# Editing a minibinder against a Nitrospira SCO family protein

The surface covered by this binder is a mostly nonpolar stretch of helix, flanked by loops and edged with lysines. It belongs to an SCO family protein from Nitrospira sp., and the sequence used may be a single domain of that protein.

Target sequence: MISSLFRLGFAFLIMSGGLSAVAEAATPVIPDVQVIDQDGVSYRLYSDLIKGKTVAITFLYTSCKTSCPAMTGLFGAVQHKLQGDAHLPVTLLSISVDPVTDRPAQLKAVANKFGAKPGWYFVTGSSPDVTRVLAAFDAKSPQRSDHPSVILVGNDATGQWARYFGLASVLTVMELIDSVNGSSSLRVPSTPD

Starting binder, 63 residues: SNYLDDDMRRVLRPLAEDIRDELAENGDDPDLRREEVAFFLAFAAENGYTEDEAREILREVFQ

A model of the two together, with the target as the first chain:
Amino acid sequence: MISSLFRLGFAFLIMSGGLSAVAEAATPVIPDVQVIDQDGVSYRLYSDLIKGKTVAITFLYTSCKTSCPAMTGLFGAVQHKLQGDAHLPVTLLSISVDPVTDRPAQLKAVANKFGAKPGWYFVTGSSPDVTRVLAAFDAKSPQRSDHPSVILVGNDATGQWARYFGLASVLTVMELIDSVNGSSSLRVPSTPD
Amino acid sequence: SNYLDDDMRRVLRPLAEDIRDELAENGDDPDLRREEVAFFLAFAAENGYTEDEAREILREVFQ
């Protein structure tokens, strides 16, 4: 079956500058659960934060000692680059996988440490809702200590999603964003005849 | 220009501070130090820092 399912990342050989995403992500069906950000503001996850937008998503818990701070810092650098004129608006999401421990105040402390600006949401929710969110992003399996090692980037308007596992660079994340935005938008343009 | 400018220093310095604080809270456990420093160096290298540059950040913070 070569339908749209397999185009989701099947056979995606990384060809270009060597840092292209290994992008294989099914279009997620995102539950529209209520989440609360680092400022205590409530949102509906899909309707308010993702629908029709380009998003980059990581997972964290605030007691995480190494990889969560590194991934959060990486998103901080990405956010700063995105404030340049060259990119379409991108929403950054850092989703807590430990909603019992991670309250808005804990999320705010992390956001402040890494200089988060508007457009980057650190969110938590109820334990059942977080479980549904992790399942929708196929992130429910990693041990808590390993959750921050996955990055998801998606363009909800086109349905194009990519994911990356492992140690990432700013360049990696920027290329993922470009791949779901620039290439998709410009894919209309194939080659000239 | 390069994605690896001063933005990554703003990332790496707080990370080094977290490692320093964790080590202080755990009695400067040598196994923990080795693991955390190795992660820090690998992350910095992935983002274009040389080992010497990354170790300089650690020295500034661990002092």

In the starting model, the binder's first helix ran past target residues Pro69, Ala70, Gly73, Ala77 and His80, with Lys113 and Phe114 to one side. Its second helix covered Thr66 and the target loop from Leu167 to Ala168 and Ser169. All structures and binding effects described here were computed, not measured.

Candidate 1. E36R and E46V, both in the second helix, together gave a higher predicted affinity than the starting design. Glu36 had rested against the target's Thr66, and arginine added a hydrogen bond there. Glu46 had lain along target residues Leu167, Ala168 and Ser169, whereas valine touched only Leu167. A nonpolar side chain may suit that leucine better than a charged one, but either edit could have supplied the gain. Both were carried forward.

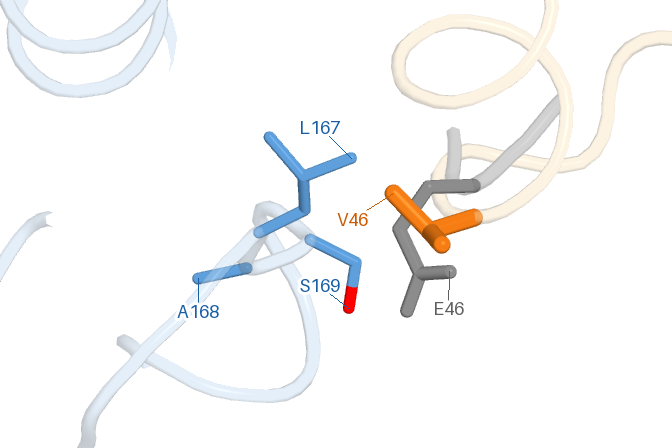
E46V beside target residues Leu167, Ala168 and Ser169, with the old side chain in gray, the new one in orange and the target's residues in blue. Dashes in these pictures mark polar contacts in a single prediction; only those that persist from model to model count as bonds in the text.

Candidate 2. L4I, early in the first helix, left predicted affinity about where it was. Leucine had touched the target's Val170, while isoleucine found no steady partner. That contact apparently counted for little, and Leu4 stayed.

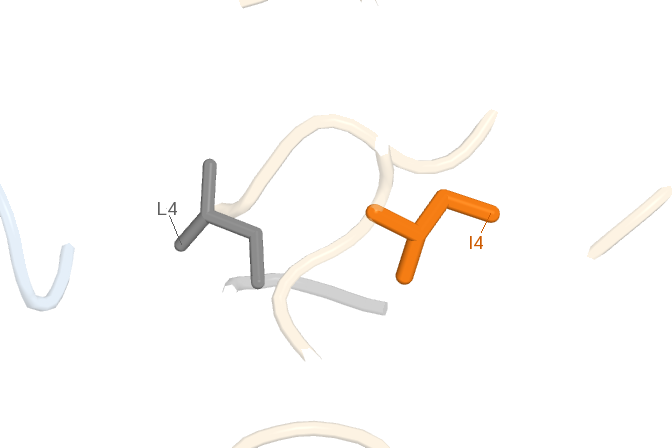
L4I, with the old binder overlaid on the new pose and no target residue near enough to be drawn.

Candidate 3. P14G, within the first helix, made a far better predicted binder. Proline had only grazed the target's Lys113, and glycine made no lasting contact, so the contacts do not explain the gain. Proline lacks the backbone NH needed for helical hydrogen bonding, and removing it may have relieved strain. This became the best design so far.

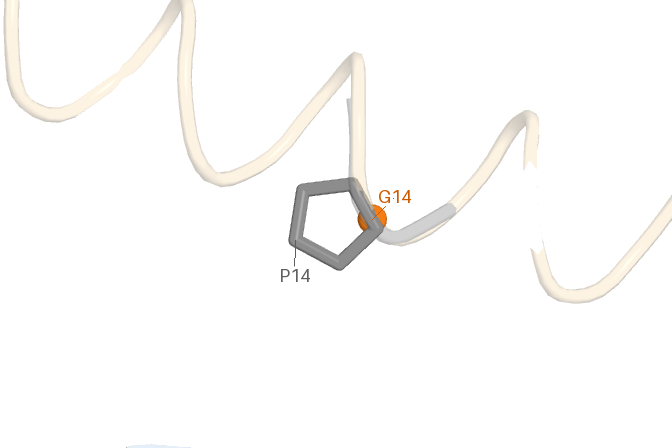
P14G, with the old binder overlaid on the new pose and no target residue within drawing range.

Candidate 4. With F43I in the second helix, predicted affinity was far lower. Phe43 had sat against the target's Ala70 and Met71. The isoleucine version could not be placed with confidence, so its contacts are uncertain. A shorter, branched side chain plausibly cannot cover this nonpolar patch as the ring did. Phe43 was retained.

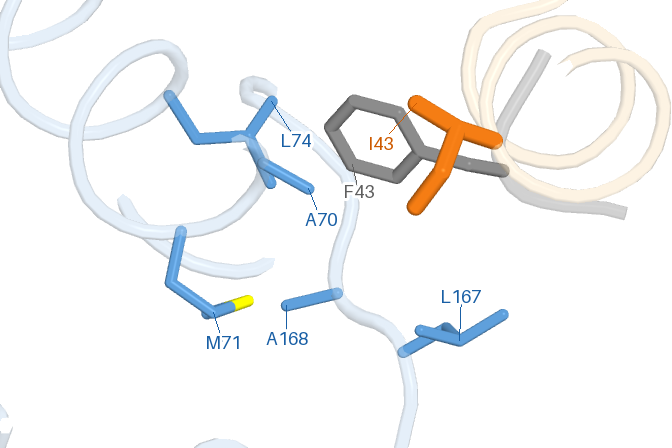
F43I near target residues Ala70, Met71, Leu74, Leu167 and Ala168.

Candidate 5. D5W and D18W, both in the first helix, were predicted to destabilize the complex greatly. Position 5 had no steady hold on the target with either residue. At position 18, a salt bridge to the target's Lys113 gave way to packing against Pro69, Lys113 and Phe114, plus a hydrogen bond to the backbone of Lys65. The ring may have been too bulky, or an exposed Trp5 may have been costly. Neither edit was kept.

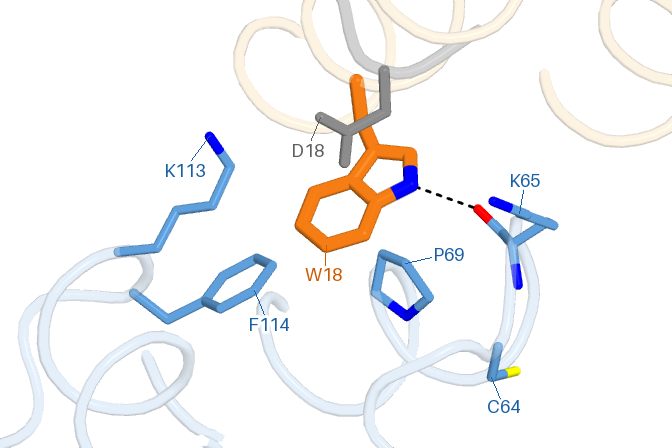
D18W among target residues Cys64, Lys65, Pro69, Lys113 and Phe114.

Candidate 6. V46S and N47V, neighbors in the second helix, produced a much poorer predicted binder. Serine gave up valine's contact with the target's Leu167 and only brushed Val170 and Leu171. Asn47 had hydrogen-bonded to the backbone of target residues Ala168 and Val170, which a valine side chain cannot do, and Val47 simply leaned on Val170. The pose shifted, and the binder's Leu15 and Arg36 lost their contacts with Thr66. Either edit could have loosened the grip on the loop, and both were dropped.

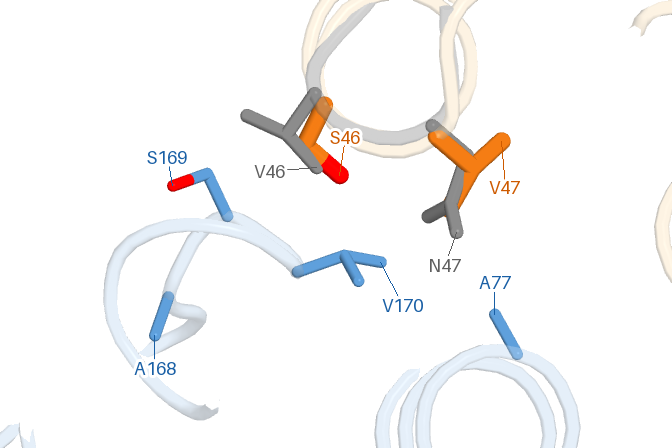
N47V and V46S near target residues Ala77, Ala168, Ser169 and Val170, with the old binder overlaid on the new pose.

Candidate 7. N2H, in the loop at the binder's N-terminus, made no real difference to predicted affinity. Neither asparagine nor histidine engaged the target steadily, as expected for a position outside the interface. Asn2 remained.

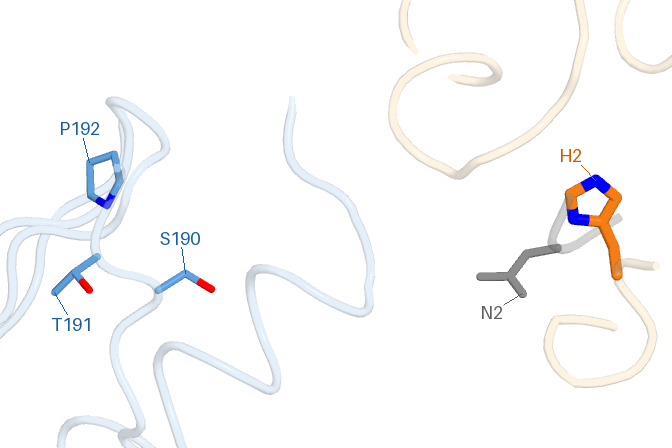
N2H with target residues Ser190, Thr191 and Pro192.

Candidate 8. After E35K in the second helix, predicted affinity was essentially unchanged. The edit reversed a charge, but neither side chain had a stable partner on the target, which probably explains the indifference. It was not adopted.

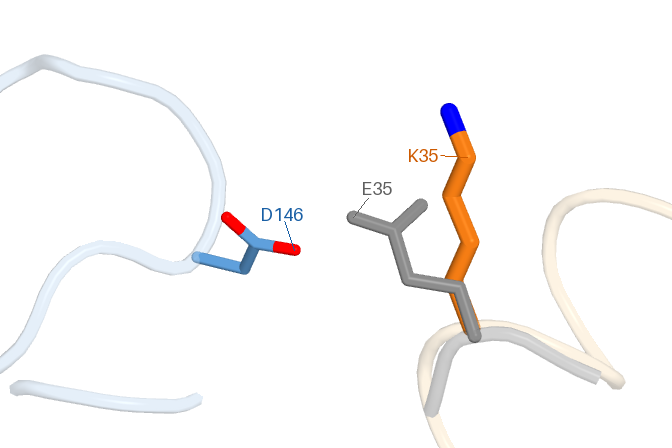
E35K with the target's Asp146.

Candidate 9. D18Y in the first helix and A42I in the second lowered predicted affinity sharply. Tyrosine traded the salt bridge for packing against target residues Lys65, Pro69, Lys113 and Phe114, and isoleucine pressed on Leu167, which alanine had scarcely reached. The pose moved: the binder's Val46 gained the target's Ser169, but Asp7 lost Ala77, and Leu15 and Arg36 lost Thr66. Extra bulk at either site may have pushed the binder out of its seat. The pair was discarded.

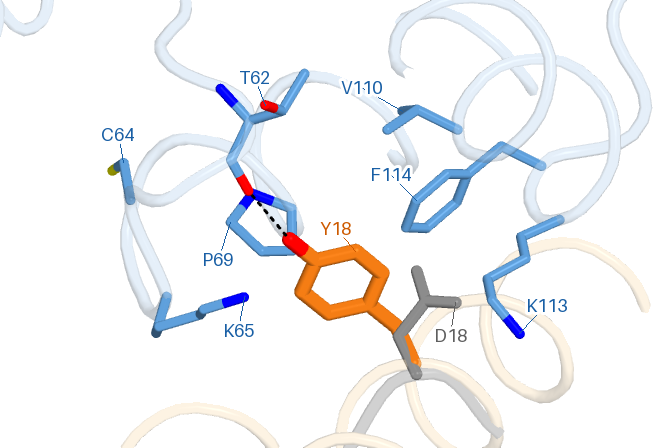
D18Y among target residues Thr62, Cys64, Lys65, Pro69, Val110, Lys113 and Phe114, with the old binder overlaid on the new pose.

Candidate 10. G14I in the first helix and N47Q in the second were predicted to stabilize the complex. Where glycine had offered nothing, isoleucine lay against the target's Lys113 and Phe114. Glutamine preserved asparagine's hydrogen bonds to the Ala168 and Val170 backbone and its contact with Ser169. Elsewhere, the binder's Met8 reached Leu74, Val46 reached Ala168, and Leu15 moved from Thr66 to Pro69, while Arg36 lost its hydrogen bond. New nonpolar packing is a plausible source of the gain, though the two edits were not separated. Both entered the best design so far.

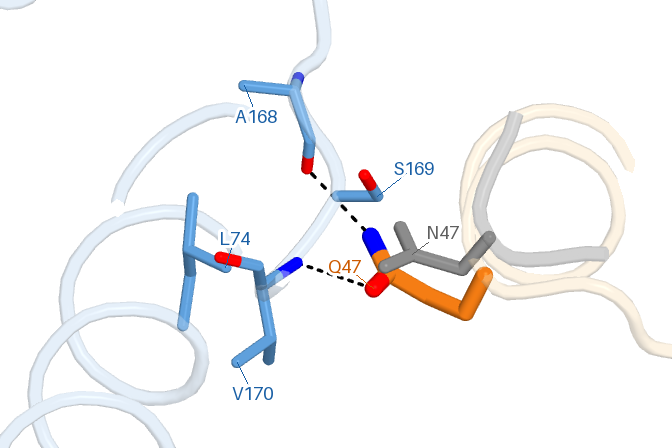
N47Q beside target residues Leu74, Ala168, Ser169 and Val170.

Candidate 11. L4I, applied to this updated design, was neither a better nor a poorer predicted binder. The side chain exchanged leucine's contact with the target's Val170 for one with Lys81. The two seem to have been of similar value, and leucine was left in place.

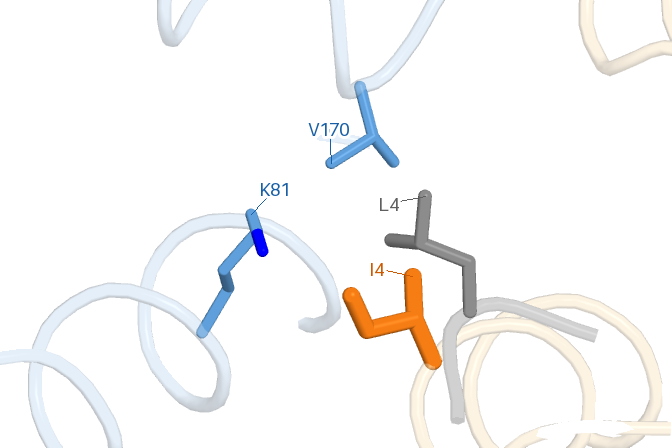
L4I with target residues Lys81 and Val170.

Candidate 12. M8E, in the first helix, was predicted to destabilize the complex severely. Methionine had rested on the target's Leu74. Glutamate instead formed a salt bridge with Lys81 and touched Val170, while the binder's Leu4 lost Val170 and Leu15 lost Pro69 and Ala70. A charge beside this nonpolar patch probably cost more than the salt bridge returned. Met8 stayed.

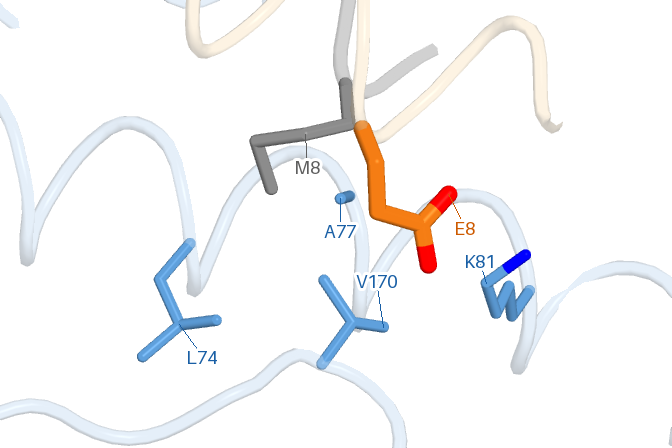
M8E among target residues Leu74, Ala77, Lys81 and Val170.

Candidate 13. Y3E and L4I, at the start of the first helix, had little effect on predicted affinity. Tyr3 had packed against the target's His80 and hydrogen-bonded to it, whereas glutamate made no steady contact. Ile4 kept leucine's contact with Val170 and added Lys81. Since L4I alone had been neutral, the tyrosine's interactions appear dispensable. Neither edit was carried forward.

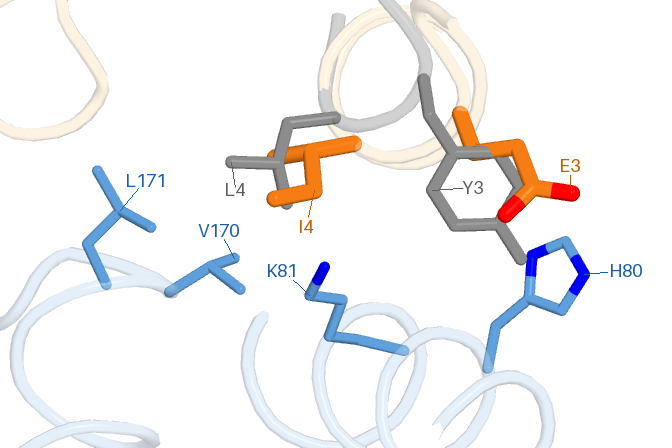
L4I and Y3E near target residues His80, Lys81, Val170 and Leu171.

Candidate 14. V11A, in the first helix, gave a poorer predicted binder. Alanine still touched the target's Gly73, as valine had, but the binder's Leu15 came away from Pro69 and Ala70. Glycine leaves a shallow hollow on a helix surface, and valine probably filled it more completely. Val11 was kept.

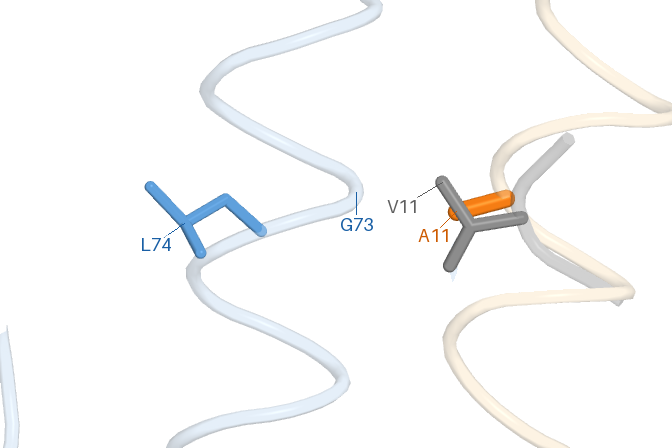
V11A opposite target residues Gly73 and Leu74.

Candidate 15. With D18M in the first helix, predicted affinity held roughly level. Methionine replaced the salt bridge to the target's Lys113 with packing on that lysine and Pro69. Contact from a flexible, neutral side chain apparently made up for the charge pair, so the salt bridge alone is unlikely to explain the losses in candidates 5 and 9. Asp18 remained.

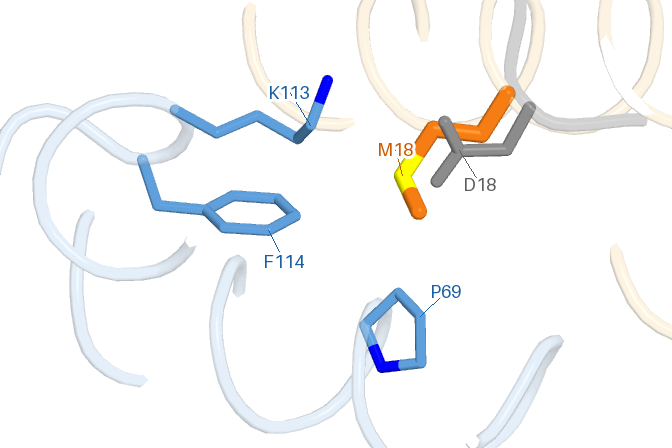
D18M beside target residues Pro69, Lys113 and Phe114.

Candidate 16. D18K, at the same position, resulted in lower predicted affinity. The salt bridge disappeared, and the new lysine touched only the target's Pro69. The binder's Leu15 slid from Pro69 and Ala70 to Thr66, and Arg36 regained its hydrogen bond to Thr66. Because methionine was tolerated, the likely problem was a positive charge near the target's Lys65 and Lys113. The edit was not kept.

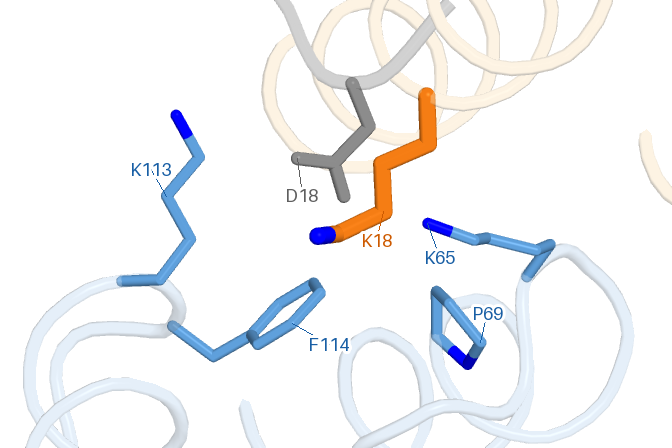
D18K among target residues Lys65, Pro69, Lys113 and Phe114.

The best design overall was candidate 10, which differed from the start by P14I, E36R, E46V and N47Q. It was a far better predicted binder than the starting design, and its interface was modelled with confidence.

Final sequence: SNYLDDDMRRVLRILAEDIRDELAENGDDPDLRRERVAFFLAFAAVQGYTEDEAREILREVFQ

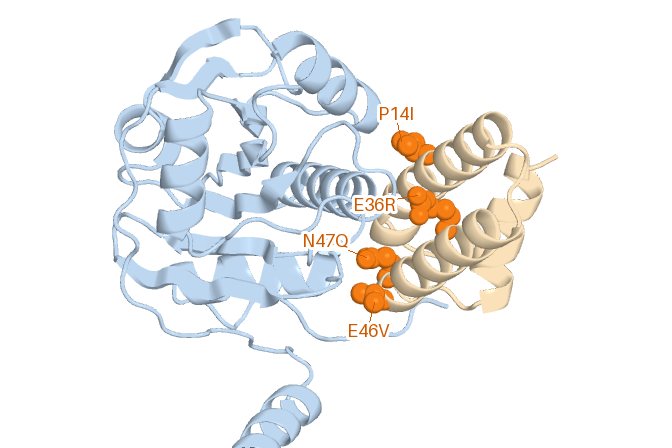
The whole final complex, with the target in pale blue, the binder in pale orange and the side chains that differ from the start as orange spheres.

For this target, the predictions favor a nonpolar center. Binder residues Met8, Val11 and Phe43 covered the target's Leu74, Gly73 and Ala70, and a charge at 8 or a smaller side chain at 11 or 43 lowered predicted affinity. The binder's Leu15 and Phe39 also lay in this center, and Asp7 hydrogen-bonded to the target's His80, but none of these was varied.

Along the target's loop at Leu167, the predictions favor a small hydrophobic residue at binder position 46 and an amide at 47 that can bond to the backbone, although both were only edited in pairs. At position 14, they favor avoiding proline, with isoleucine fitting against the target's Lys113 and Phe114. Position 18 accepted aspartate or methionine and disfavored lysine. Large aromatics there remain suspect, since both appeared in much poorer predicted binders, each alongside another edit. Binder positions 2, 3, 4 and 35 tolerated the edits tried. Overall, the predictions favor preserving the central packing over adding bulk or a salt bridge that disturbs it.